The target was the FAD-binding PCMH-type domain of UDP-N-acetylenolpyruvoylglucosamine reductase from Buchnera aphidicola subsp. Baizongia pistaciae.

Target sequence: INVFAKKIIIVKTIKTLIKTWKKCNQENLPFLLLGKGSNVLFTKNYNGFVVVNRISGITIHEQKDYWLLHVKGGTKWNNLVKYTIQKKIYGLENLALIPGTVGAAPIQNIGAYGVEFKDVCQYVDVLYLNNSKIVRINSNNCLFGYRDSIFKKKHNPNSIILSVGIKLPKT

Starting nanobody binder, numbered sequentially: QLQLVESGGGLVQAGGSLRLSCTASGSMENAGWFRQGPGKEREFVASIDRSADDSYYVDSVKGRFTISRDNAKNTLYLQMNSLKSEDTAVYYCASSTVVRGVITWHWGKGTRVTVSS

Predicted starting complex, target first:
Amino acid sequence: INVFAKKIIIVKTIKTLIKTWKKCNQENLPFLLLGKGSNVLFTKNYNGFVVVNRISGITIHEQKDYWLLHVKGGTKWNNLVKYTIQKKIYGLENLALIPGTVGAAPIQNIGAYGVEFKDVCQYVDVLYLNNSKIVRINSNNCLFGYRDSIFKKKHNPNSIILSVGIKLPKT
Amino acid sequence: QLQLVESGGGLVQAGGSLRLSCTASGSMENAGWFRQGPGKEREFVASIDRSADDSYYVDSVKGRFTISRDNAKNTLYLQMNSLKSEDTAVYYCASSTVVRGVITWHWGKGTRVTVSS
């Protein structure tokens, strides 16, 4: 299918993401944010900005009895799982087959075979594009349920999940 | 509803080899193998992405097991070499599909592998 968006932009930093949104808003154009490997199919030309979130990375904070991982939302989910196995940090293996990005994981509280995202989630960082504020939401306040969360229930087209905190046991 | 059917399990002596197959009724996105040993919880074994370019394994099978797929046949494979008694388990094929942004998991009924001394 050959379709055209007015502008397709890959963003690798929060600064670029905010600048891109502001420009799209100044031009009064629609803004569509896509994760890596998005399943969005365009059947006609899109007169707006299509932004692909590639703000990625994994930071390990070792604690006495657990690992705390800070994972940026543009990180591919399978890369996170592979990385943890390679580092002998266990707890995500049963989520190994999930496609898409880490930023998508909280929205539907992704899960498989007895493990859900809420079981390992400590926090979710949300960027609100209208005021450029980042808010850290504790897992308890995300209202995770079966394939559901506050991010799905209270959809906000001008917000993005920037990162998540994942807590995993050391043995 | 995607159907997954495993085959190739059986009894094998320690040090031996088996090849498991999983035939799907349609296309698979990411696919993998899990196993459940006696009295244990189901655990991850290996994963392979749709393009077959990226695969990874639990440490206990790395270097001994090889996951592969044939997308033309909608089939997933697990080559298991240098088998050990701790590899005894029911092996399950699993895959995810995405329809309109919804991720759905599919599991087979499993195939039994018994490794004897």
């Amino acid at each position: 299918i050959n379709v055209f968006a007015k502008k397709i932009i890959i963003v690798k930093t929060i600064k670029t993401l905010i600048k891109t949104w502001k420009k799209c808003n100044q031009e009064n154009l629609p803004f569509l944010l896509l994760g890596k490997g998005s399943n969005v199919l365009f059947t006609k030309n899109y007169n707006g900005f299509v932004v692909v979130n590639r703000i990625s990375g994994i930071t390990i904070h070792e604690q006495k009895d657990y690992w705390l991982l800070h994972v940026k939302g543009g990180t591919k989910w399978n890369n996170l799982v592979k990385y943890t196995i390679q580092k002998k940090i266990y707890g995500l293996e049963n989520l190994a087959l999930i496609p898409g990005t880490v930023g998508a994981a909280p929205i539907q509280n992704i899960g498989a075979y007895g493990v859900e995202f809420k079981d390992v989630c400590q926090y979710v960082d949300v960027l609100y594009l209208n005021n450029s504020k980042i808010v850290r939401i504790n897992s308890n306040n995300c209202l995770f349920g079966y394939r559901d969360s506050i991010f799905k229930k209270k959809h906000n087209p001008n917000s993005i999940i920037l990162s998540v905190g994942i807590k995993l046991p050391k043995t | 509803q995607l159907q997954l059917v495993e085959s190739g399990g059986g009894l094998v002596q320690a040090g031996g080899s088996l090849r498991l197959s999983c035939t799907a009724s349609g296309s698979m996105e990411n696919a993998g193998w899990f196993r459940q040993g006696p009295g244990k919880e189901r655990e991850f074994v290996a994963s392979i992405d749709r393009s077959a370019d990226d695969s990874y394994y639990v440490d206990s099978v790395k270097g001994r097991f090889t996951i592969s797929r044939d997308n033309a046949k909608n089939t997933l494979y697990l080559q298991m070499n240098s088998l050990k008694s701790e590899d005894t388990a029911v092996y399950y094929c699993a895959s995810s599909t995405v329809v309109r942004g919804v991720i759905t998991w599919h599991w087979g009924k499993g195939t039994r592998v018994t490794v004897s001394s």

All structures and binding outcomes here were predicted in silico, not measured.

## N30H/Y56H

Binder N30 packed against target loop residue L97 and hydrogen-bonded to its backbone. Binder Y56 lay against target V81, K82, I85 and A96, bonding to the A96 backbone. The mutant greatly underperformed the starting reference in silico. It could not be placed reliably on the target, and neither mutation could be blamed alone.

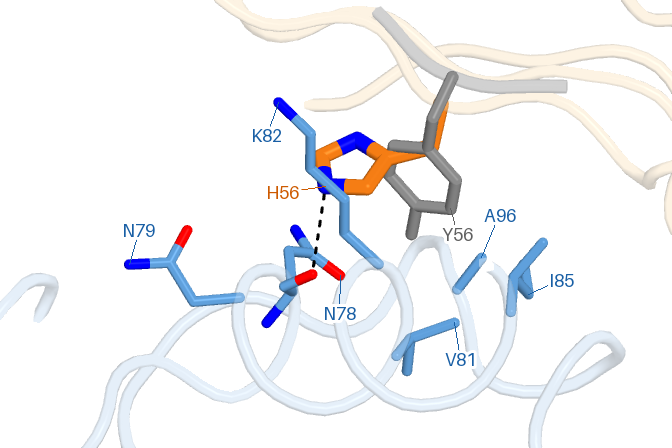
Y56H near target V81, K82, I85 and A96, with the old side chain gray, the new one orange and target residues blue. Here and below, any dashes link polar atoms that lie close in one sampled model; a bond that most other predictions lack is treated as absent in the text.

## N30G/A94P

Binder N30 bonded to the backbone of target L97, a residue that binder A94 only grazed. Predicted binding was essentially unchanged, and the reference stayed. G30 lost that bond, but binder R42 and F44 gained backbone hydrogen bonds to target N94, perhaps compensating.

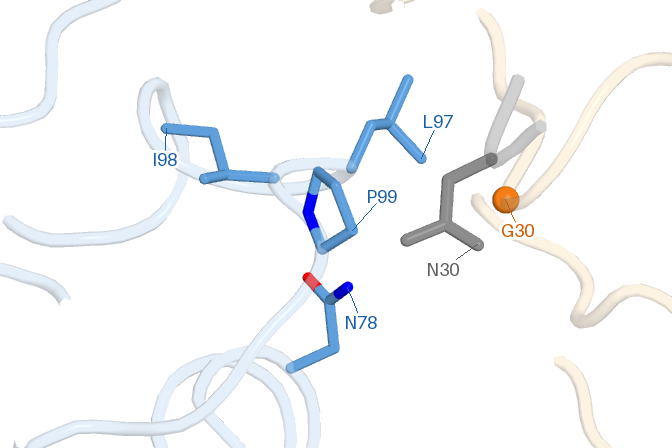
N30G beside target L97, I98 and P99.

## D54I/Y56W

Binder D54 formed a salt bridge with K82, on the target helix where binder Y56 rested. This pair was predicted to weaken binding sharply. No dependable pose emerged; the lost charge, the larger ring or both may have been responsible.

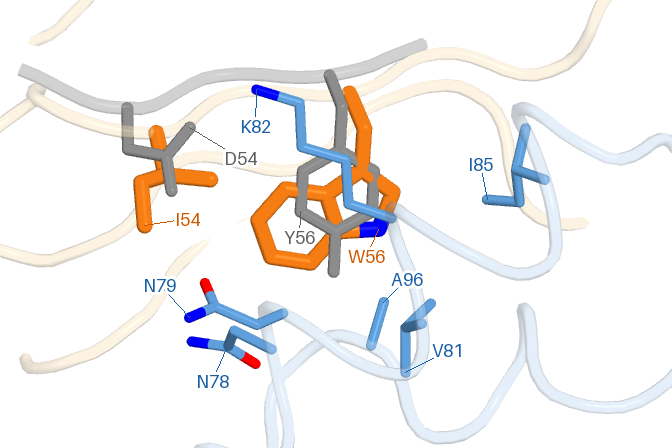
D54I/Y56W near target V81, K82 and I85.

## V102E

Binder V102 only brushed target Q108. The mutant outperformed in silico and became the reference. E102 stayed just as peripheral, while binder D54 gained packing against target K82 and binder I103 against target I110; binder Y56 lost its bond to target A96. Any benefit was probably indirect.

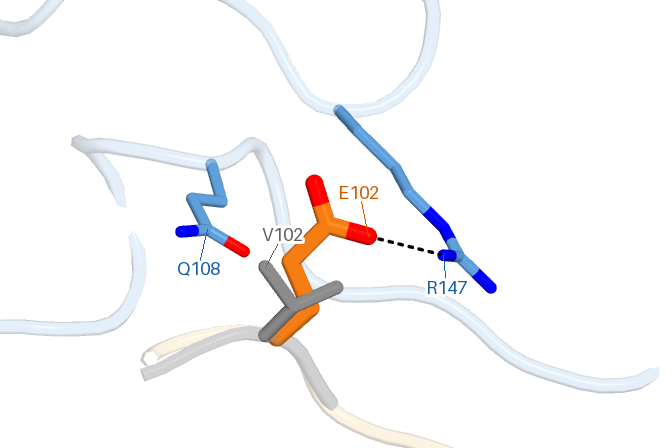
V102E with target Q108 and R147.

## G32E/S95T

Binder G32 and S95 each made glancing contact with target L97. The mutations were predicted to weaken binding greatly. The bound arrangement was uncertain, though a glutamate replacing glycine could plausibly have crowded the leucine.

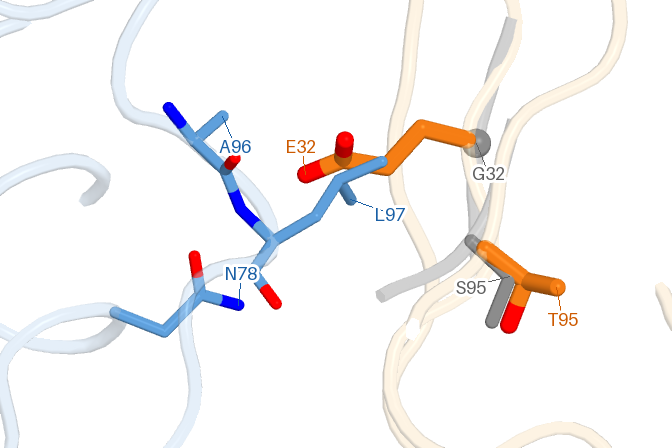
G32E/S95T overlaid on the reference pose, near target N78, A96 and L97.

## S47I/S55Y

Binder S47 lightly touched target N78 and L97, and binder S55 skimmed target K82. In silico, the mutant underperformed by a wide margin. It gave no reliable pose, possibly because one or both serine sites lacked room for bulk.

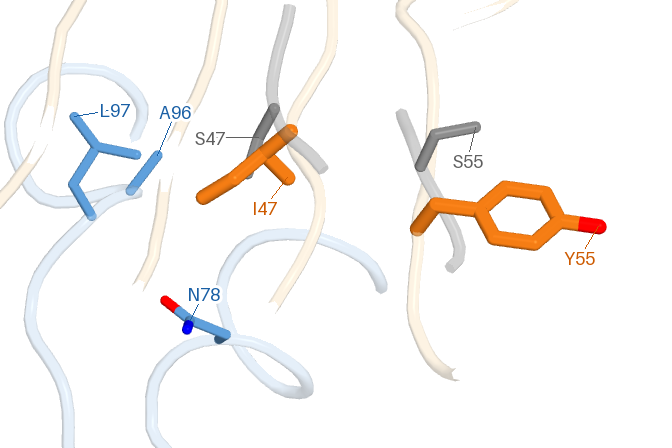
S47I/S55Y with target N78, A96 and L97.

## W105D

Binder W105 lay against target loop residues L97, I98 and A112. Aspartate was predicted to weaken binding severely. It contacted target A112 and Y113 and bonded to the Y113 backbone, but left L97 and I98, while binder F34 also lost L97. A charge was probably costly in this largely nonpolar patch.

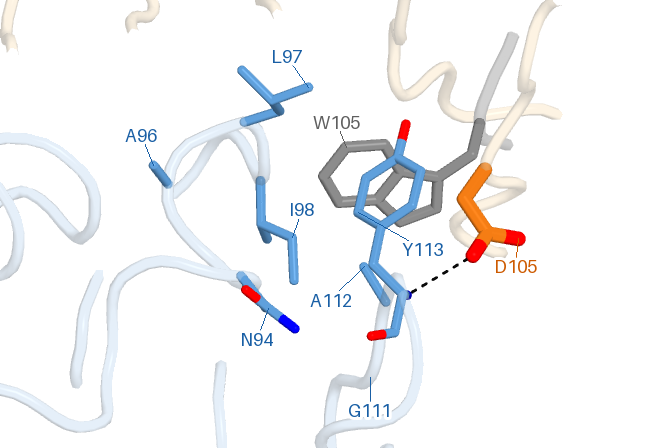
W105D among target L97, I98, A112 and Y113.

## W105Q

The same binder tryptophan, covering target L97, I98 and A112, became glutamine. The mutant performed on par with the reference in silico and was not carried forward. Q105 kept target A112 and bonded to the Y113 backbone. Aspartate had bonded there too, so the amide's neutrality may have made the difference.

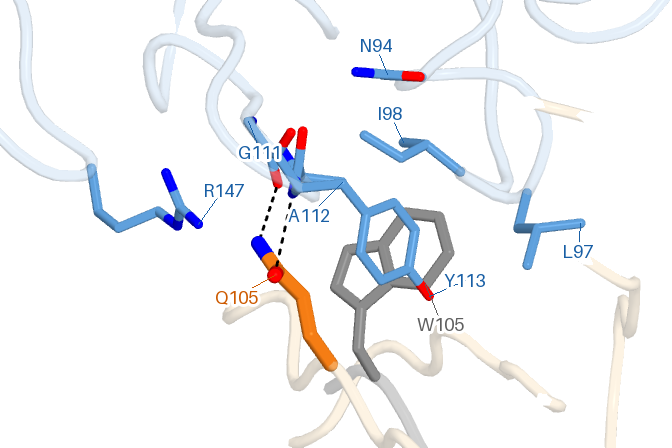
W105Q near target G111, A112 and Y113.

## V98H

Binder V98 sat against target loop residues N39 and P99. The histidine mutant underperformed in silico. H98 retained only P99, suggesting that compact valine fitted better than a polar ring.

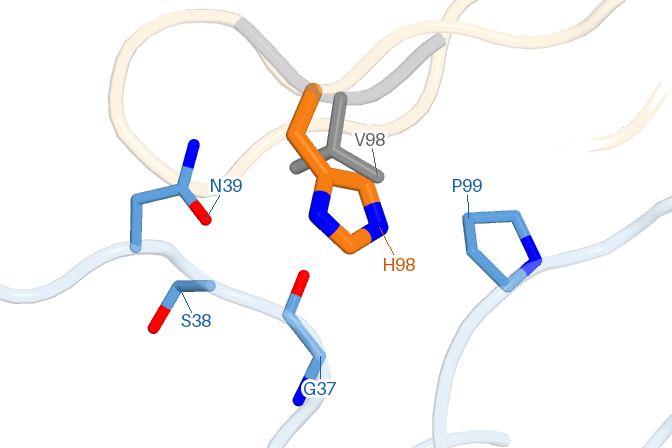
V98H beside target N39 and P99.

## A31I/Y56F

Binder A31 grazed target L97, while binder Y56 hydrogen-bonded to target N78 and packed along N78, V81, K82 and I85. The pair was predicted to strengthen binding and joined V102E in the reference. I31 remained marginal, F56 covered target V81, K82, I85 and A96, and binder I103 gained a backbone bond to target R147. The hydroxyl seemed dispensable on this mostly nonpolar helix face, although neither mutation was tested alone.

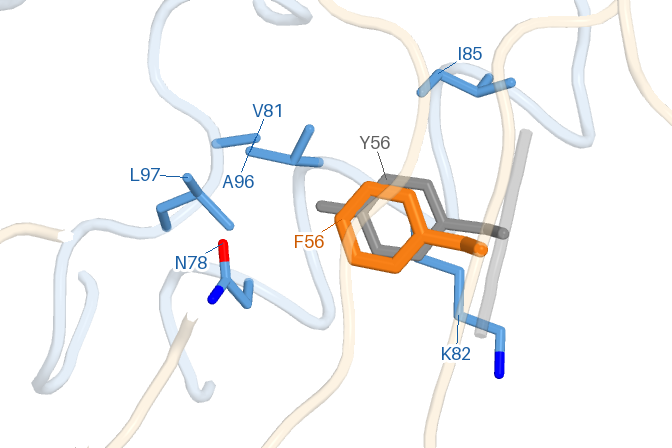
Y56F against target N78, V81, K82 and I85.

## W105I

In this reference, binder W105 touched target L97, I98 and A112 and bonded to the G111 backbone. Isoleucine underperformed heavily in silico. It kept L97 and A112 but lost I98 and the hydrogen bond. Given the tolerance for glutamine, hydrophobicity alone appeared insufficient.

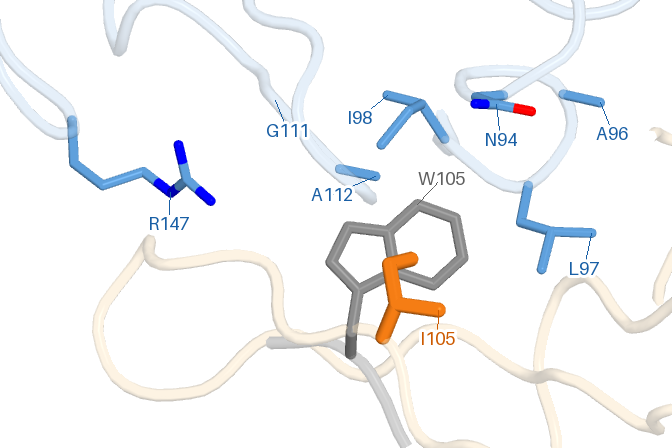
W105I among target L97, I98, G111 and A112.

## D54S/G101L

Binder D54 paired with target K82, and the backbone of binder G101 bonded to target Q108. Together, the mutations were predicted to weaken binding. L101 kept its bond and reached target V40, but the salt bridge disappeared, as did the bond from binder I103 to target R147. Those losses may have outweighed the added packing.

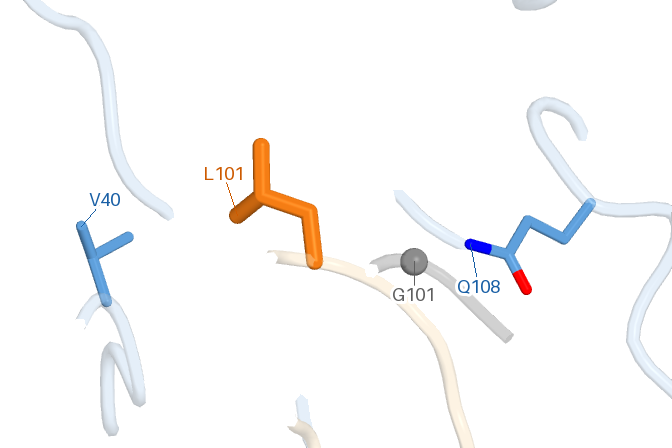
G101L with target V40 and Q108.

## S96F/G101Y

Binder S96 hydrogen-bonded to the target L97 backbone, and binder G101 to target Q108. The mutant strongly underperformed in silico, with no trustworthy placement. Phenylalanine lacked the hydroxyl for serine's bond, one possible cause, but either ring could have been too large.

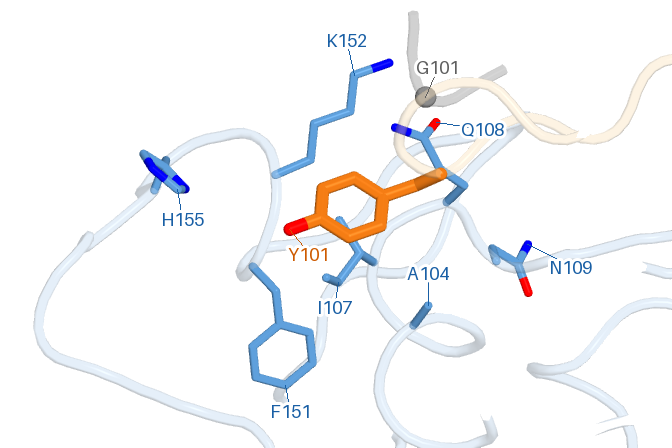
G101Y overlaid on the reference pose, near target I107, Q108 and F151.

## I31Y/A52G

Binder I31 brushed target L97, and binder A52 had no persistent target contact. Predicted binding strengthened, and both mutations entered the reference. Neither position gained contacts, but binder S47 formed a hydrogen bond to target N78. A subtle repositioning was possible, though the contacts did not establish a cause.

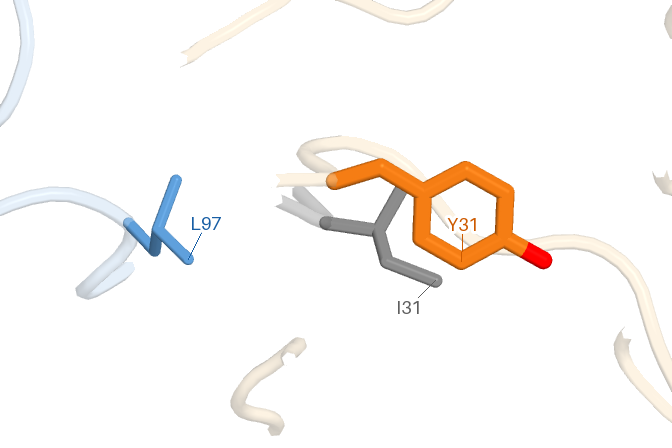
I31Y beside target L97.

## F56Y/I103P

Binder F56 rested on target N78, V81, K82 and I85. Binder I103 touched target I98 and I110 and bonded through its backbone to R147. A large weakening of binding was predicted. Y56 kept only K82 and I85, and P103 merely grazed target P99. Earlier references had accommodated Y56, so proline, rigid and lacking a backbone NH, was the likelier cause.

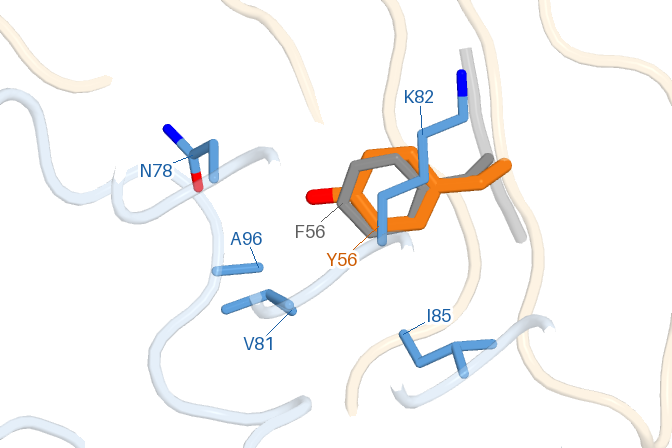
F56Y near target N78, V81, K82 and I85.

## S47R/S95F

Binder S47 bonded to target N78, while binder S95 scarcely reached target L97. This mutant markedly underperformed in silico. R47 packed against N78 and L97 without the hydrogen bond, F95 stayed marginal, and binder N30, F44 and F56 each lost some packing. Added bulk may have displaced the surrounding interface.

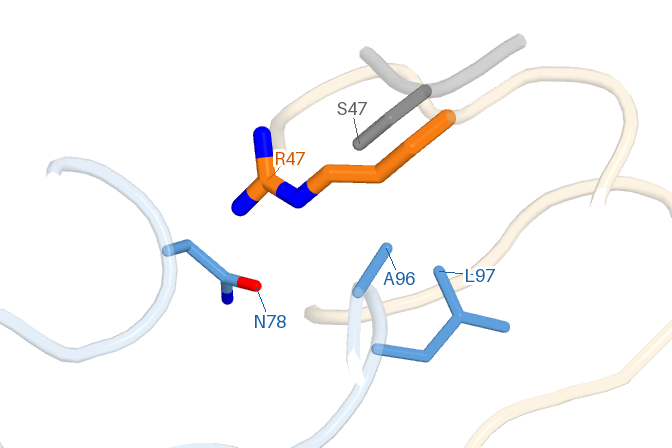
S47R with target N78, A96 and L97.

## Final reference

The best design overall carried A31Y/A52G/Y56F/V102E: QLQLVESGGGLVQAGGSLRLSCTASGSMENYGWFRQGPGKEREFVASIDRSGDDSFYVDSVKGRFTISRDNAKNTLYLQMNSLKSEDTAVYYCASSTVVRGEITWHWGKGTRVTVSS

It far outperformed the start in silico, and its interface was predicted with moderate confidence.

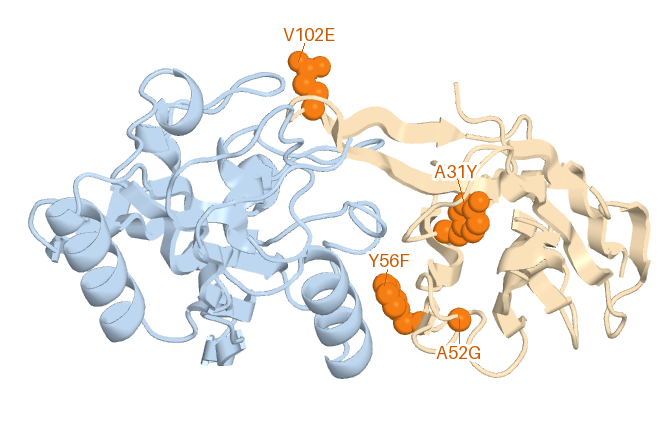
The final complex, with the target pale blue, the binder pale orange and side chains differing from the start as orange spheres.

## What the predictions favored

The predictions favored nonpolar cover for the target helix at V81 and I85, supplied by binder F56 and, at I85, F44. Around it, acidic binder D54 and D59 paired with target K82 and K88, and small, polar binder S47 bonded to target N78.

On the target loops, L97 was held by binder N30, F34, S96 and W105. Aliphatic binder V98 and I103 covered target P99, I98 and I110, while binder R42, F44, G101 and I103 added backbone hydrogen bonds. Binder position 105 appeared to need a neutral hydrogen-bond donor, tryptophan or glutamine.

The predictions disfavored aspartate or isoleucine at binder position 105 and histidine at 98. Less certainly, because these came in paired mutations, they argued against bulk at 32, 47 and 96, histidine or tryptophan at 56, proline at 103 and removing the acid at 54.